# Substitutions in a minibinder against a grass cystatin domain-containing protein

The target is a cystatin domain-containing protein from the grass family, Poaceae.

Target sequence: MASPPPPTASPPPPSPPPPTASPPPPPSPPAWTPVTDVNDPTILQVGQFAVRIYALSTRQLKMSFLNVVSGVTQPYNGGYNYRLVITVSGGKKAQYDAYVWGILGTMSWQLLSFTPH

Starting binder, a helical minibinder of 93 residues: EEAELRREAMRKALRLERKIERFFRRFVKENGDDDDDDDDDDEVEFLKAALEQFKEEIDEFRKLKKSGAGPAAPFLELALMLQALEFLEKQMD

The target site comprises a helical face (Q45, V46, F49, R52, I53, L56, S57), the following loop (R59, L61), and a second loop (L104 to M107) leading to strand residue W109. Binder helices 3 and 4 supply most contacts. All structures and binding outcomes here are computed, not measured. Each mutant is compared with its parent sequence, the best design up to that point.

1. R15K/F46I/E77S/A84E alters F46, which rests on target L56, R59 and L61, and three residues with little or no contact. It may render the binder less potent than the parent sequence in predicted binding. I46 loses target L56, which perhaps outweighs a new salt bridge from E84 to target R52, although no substitution is isolated.

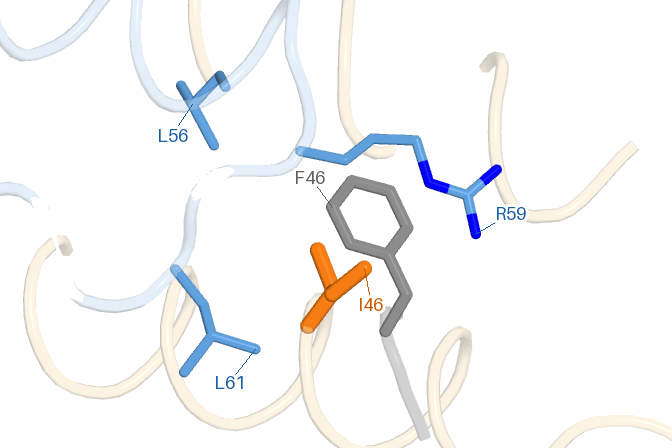
F46I beside target L56, R59 and L61, with the old side chain gray, the new one orange and target residues blue. Throughout, dashed lines are the polar contacts of just the one model drawn; the text counts only contacts that most of the models share.

2. In L5Y/R11N/L80V/F87L, the interface residues replaced are L80, against target F49, R52 and I53, and F87, against target L56 and S57. On the model's reading, the set is a loss for binding. V80 gives up target I53, L87 keeps both partners, and binder E77 gains a salt bridge with target R52. The smaller side chains may fill the interface less well.

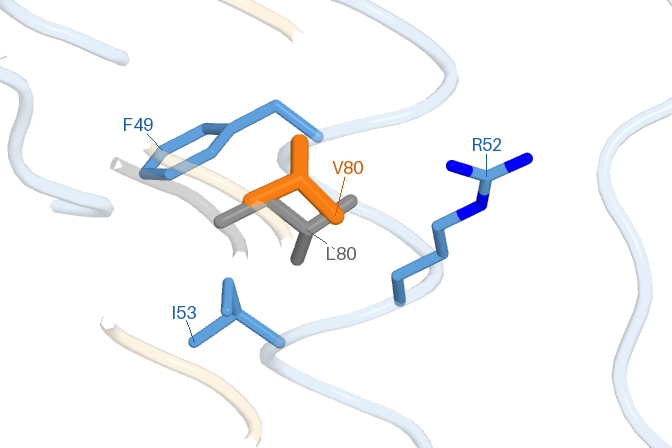
L80V with target F49, R52 and I53.

3. F46H changes only the ring that lies on target L56, R59 and L61. Predicted binding by this mutant trails far behind that of the parent sequence. No reliable complex emerges, suggesting that histidine is too polar for this leucine-lined patch.

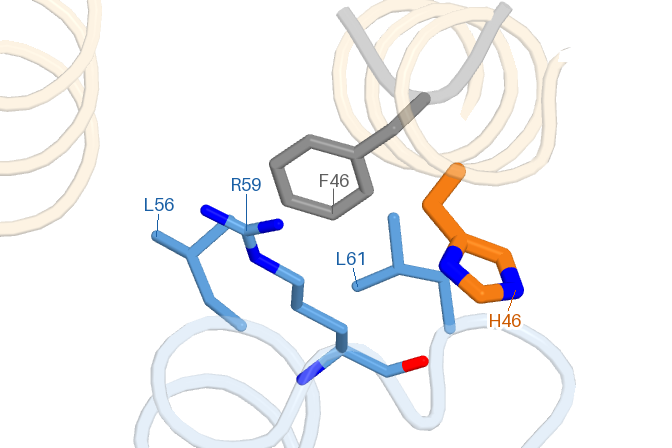
F46H with target L56, R59 and L61.

4. F46I/A73P/F75Y/L78V changes F46 along with A73, which makes a backbone hydrogen bond with target Q45, F75, which covers target G105 to M107, and L78, which meets target M107. The substitutions severely compromise predicted affinity. The binder's placement is uncertain; proline could disturb helix 4, but any of the four may contribute.

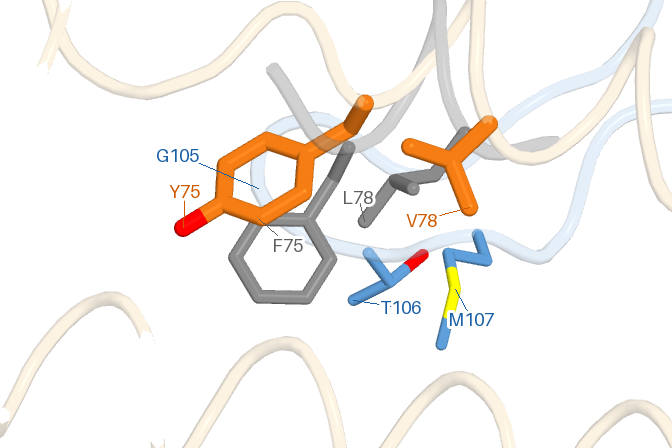
F75Y and L78V with target G105, T106 and M107.

5. E57A replaces a helix 3 glutamate that forms a salt bridge with target R52. The binder is now expected to bind far less readily. No dependable binding mode remains, probably because alanine offers the arginine no polar partner.

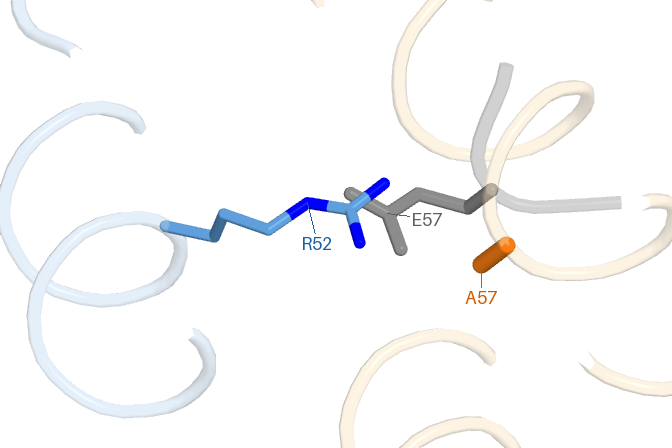
E57A with target R52.

6. A50P/E57H/E77R/Q91G alters that salt-bridging glutamate, the peripheral A50 and E77, and Q91, which hydrogen-bonds to target R59. It may leave the binder far less potent in predicted binding. The complex is poorly defined; a proline within helix 3 and lost negative charge near target R52 are both plausible causes.

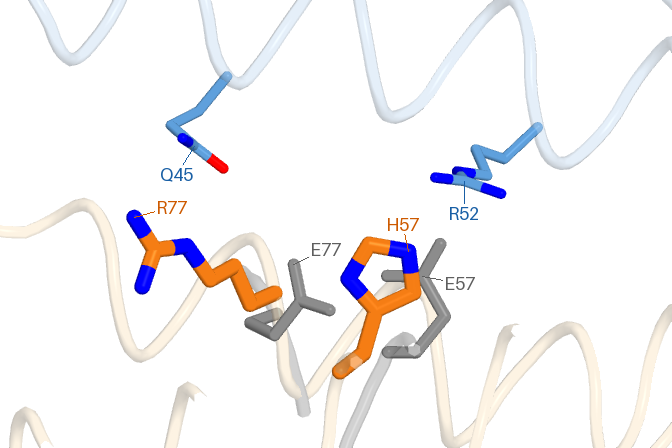
E57H and E77R with target Q45 and R52.

7. F75R replaces the helix 4 ring lying over target G105, T106 and M107. By the computation, this is a major loss for binding. The binder cannot be placed reliably, which suggests that a flexible, charged side chain substitutes poorly for a flat, nonpolar one here.

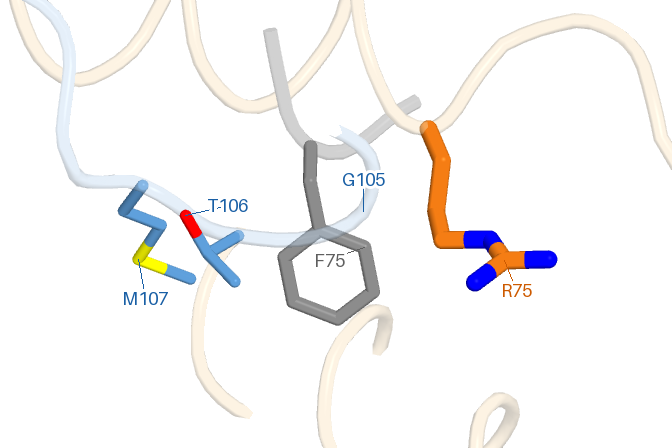
F75R with target G105, T106 and M107.

8. F46K/A49G/L78N/Q83M affects F46 and A49 near target L61, L78 on target M107, and Q83, which touches target F49 and hydrogen-bonds to the target W109 backbone. Modelled binding falls far short of that of the parent sequence. No trustworthy pose results; both polar residues at nonpolar contacts and methionine's inability to replace that hydrogen bond could matter.

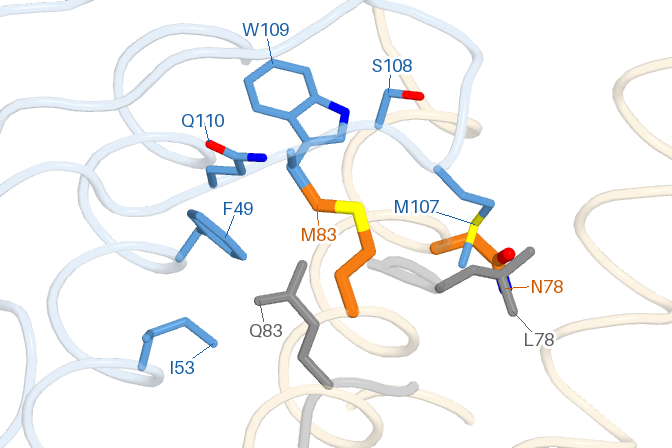
Q83M and L78N with target residues including F49, M107 and W109.

9. L88K replaces a helix 4 leucine that only grazes target L56. The substitution sharply reduces predicted affinity. The binding mode becomes uncertain, which so marginal a contact does not explain; the leucine may instead support the binder's own fold.

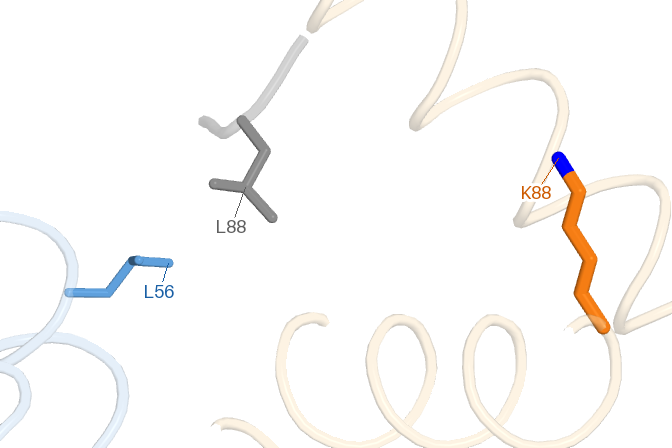
L88K, laid onto the parent's pose, with target L56.

10. L76I changes a helix 4 leucine seated among target Q45, V46, F49 and W109. The binder is predicted to bind about as before. I76 loses target V46 but keeps the others, so a similarly sized nonpolar residue appears sufficient. The starting design remains the parent sequence.

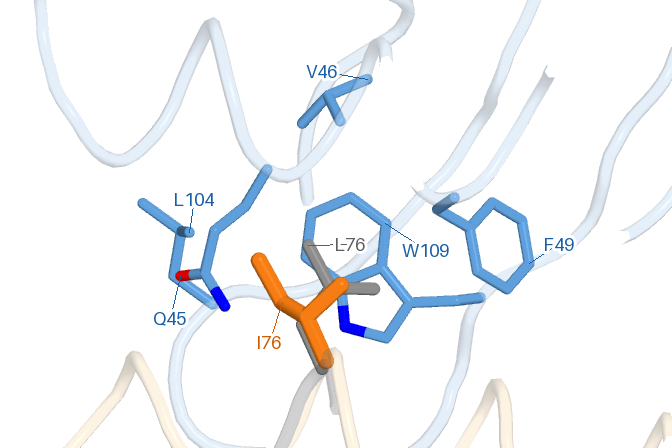
L76I with target Q45, V46, F49, L104 and W109.

11. F46L/E57W/L76Q/L88K alters residues facing target L61, R52, W109 and, marginally, L56, respectively. It may make the binder much less potent in modelled binding. No credible complex is obtained. L88K, given its effect alone, could suffice, so the other substitutions cannot be judged.

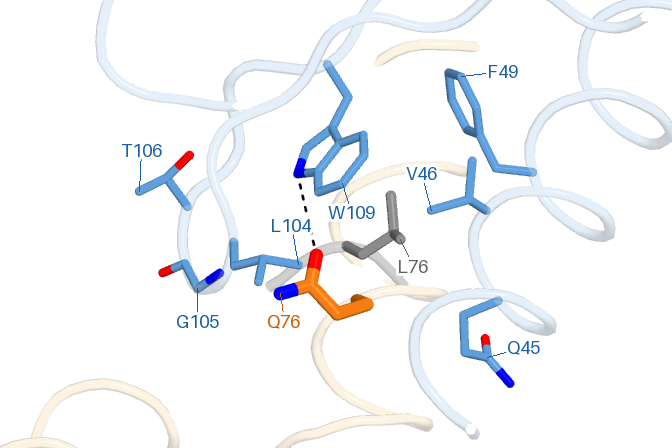
L76Q with target residues including Q45, V46, F49 and W109.

12. K12V/L76D/E77Q/Q91Y changes K12 on target M107, L76 against target F49 and W109, E77 near target Q45, and Q91, bonded to target R59. The prediction is a heavy loss for binding. The interface cannot be defined; placing aspartate among nonpolar residues is one likely contributor.

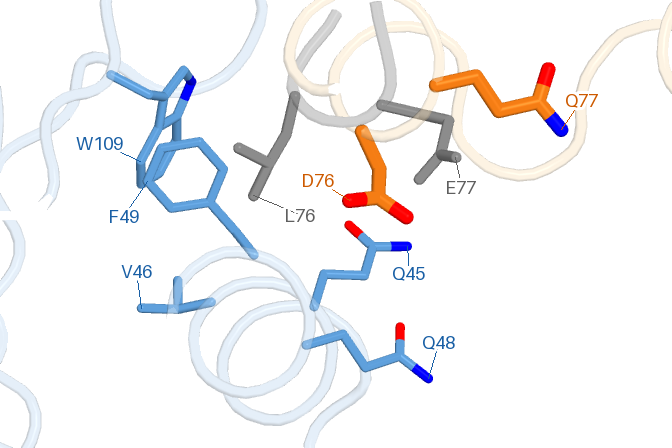
L76D and E77Q with target Q45, V46, Q48, F49 and W109.

13. L80E replaces the helix 4 leucine that contacts target F49, R52 and I53. Predicted binding surpasses that of the parent sequence. E80 stays against target F49 and R52 and, like V80 earlier, loses I53. Unlike valine, it may complement the arginine's charge, although no salt bridge between them is seen. L80E is carried forward.

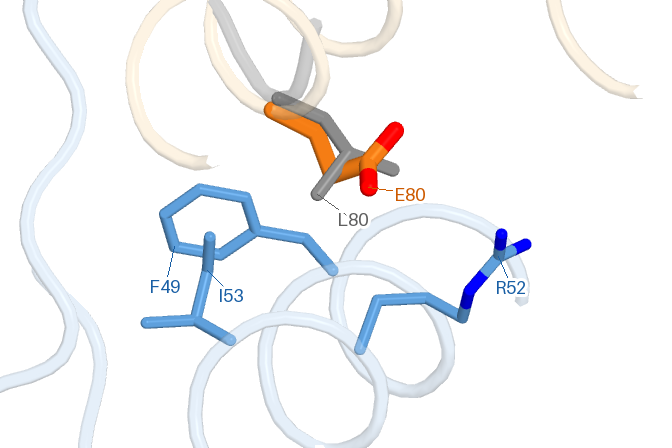
L80E with target F49, R52 and I53.

14. K12A/Q53R/K63R/A79S alters K12 on target M107, Q53, now hydrogen-bonded to the target L61 backbone, the noncontacting K63, and A79 on target M107 and W109. As modelled, it is a gain for binding. R53 hydrogen-bonds to target S64 and the backbone of L61 and M63, while S79 adds a bond to the target M107 backbone. Binder E60 gains a salt bridge with target R52, whereas binder positions 12 and 72 lose contacts. The added polar interactions may jointly explain the gain, and all four substitutions are retained.

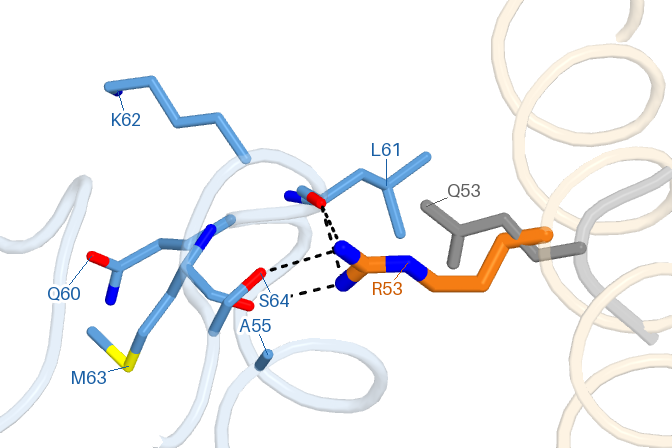
Q53R with target residues including L61, M63 and S64.

15. L76M/E77K/L78A/S79A changes L76 on target F49, E77, now salt-bridged to target R52, and L78 and S79 on target M107. The substitutions compromise predicted affinity. M76 loses target F49, A79 lacks the backbone hydrogen bond, and the salt bridges from binder positions 60 and 77 to target R52 disappear. Any of these losses could contribute, and the parent sequence stands.

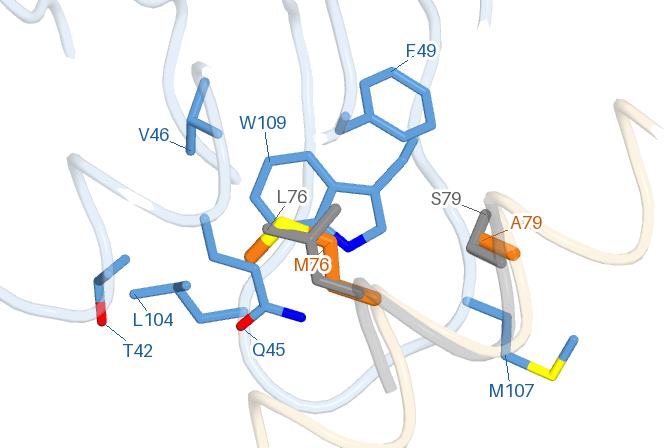
L76M and S79A with target residues including F49, M107 and W109.

16. A9L/A49E/E57N/L76I alters the noncontacting A9, A49 at the edge of target L61, E57, paired with target R52, and L76 against target F49 and W109. The binder is now predicted to bind more readily. E49 rests on target L61, N57 hydrogen-bonds to target R52, and I76 again loses target V46. Binder A69 reaches target P41, and binder E77 hydrogen-bonds to target Q45. Unlike alanine, asparagine keeps a polar link, which may suffice once other glutamates pair with the arginine. No single substitution can be credited, and all four are kept.

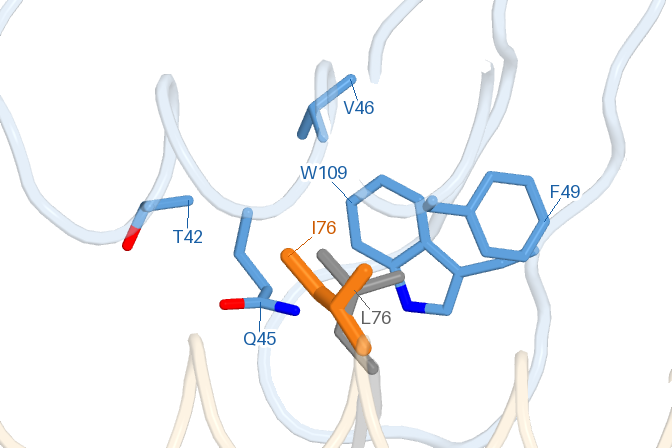
L76I with target T42, Q45, V46, F49 and W109.

The best design is mutant 16, which carries A9L/K12A/A49E/Q53R/E57N/K63R/L76I/A79S/L80E and is predicted to bind far better than the start.

Final sequence: EEAELRRELMRAALRLERKIERFFRRFVKENGDDDDDDDDDDEVEFLKEALERFKENIDEFRRLKKSGAGPAAPFIELSEMLQALEFLEKQMD

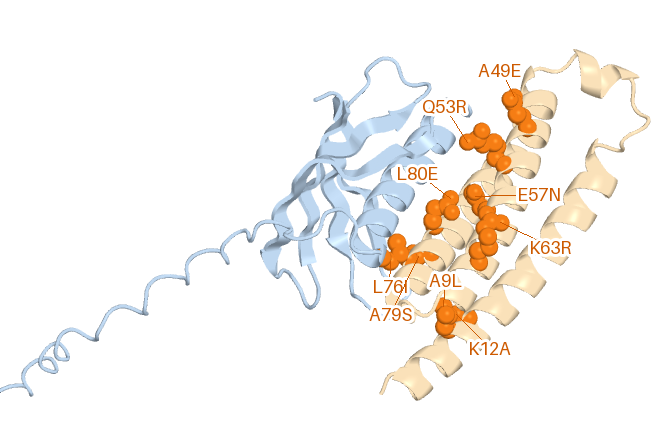
The final complex, with the target pale blue, the binder pale orange and side chains differing from the start as orange spheres.

The predictions favor nonpolar binder anchors: phenylalanine at 46 against target R59 and L61, phenylalanine at 75 over target G105 to M107, and leucine or isoleucine at 76 against target F49 and W109. Around target R52, they favor glutamates at binder positions 60, 77 and 80, with only E80 tested alone, and a polar partner at 57, either glutamate or, in this acidic setting, asparagine. Grouped substitutions also support hydrogen bonds to the target backbone from binder R53, S79 and Q83, and retention of binder L78 and F87. The clearest choices to avoid in the binder are histidine at 46, alanine at 57, arginine at 75 and lysine at 88. Helical prolines, polar residues at 76 and positive charge at 77 also appear unfavorable, though each is seen only in combination.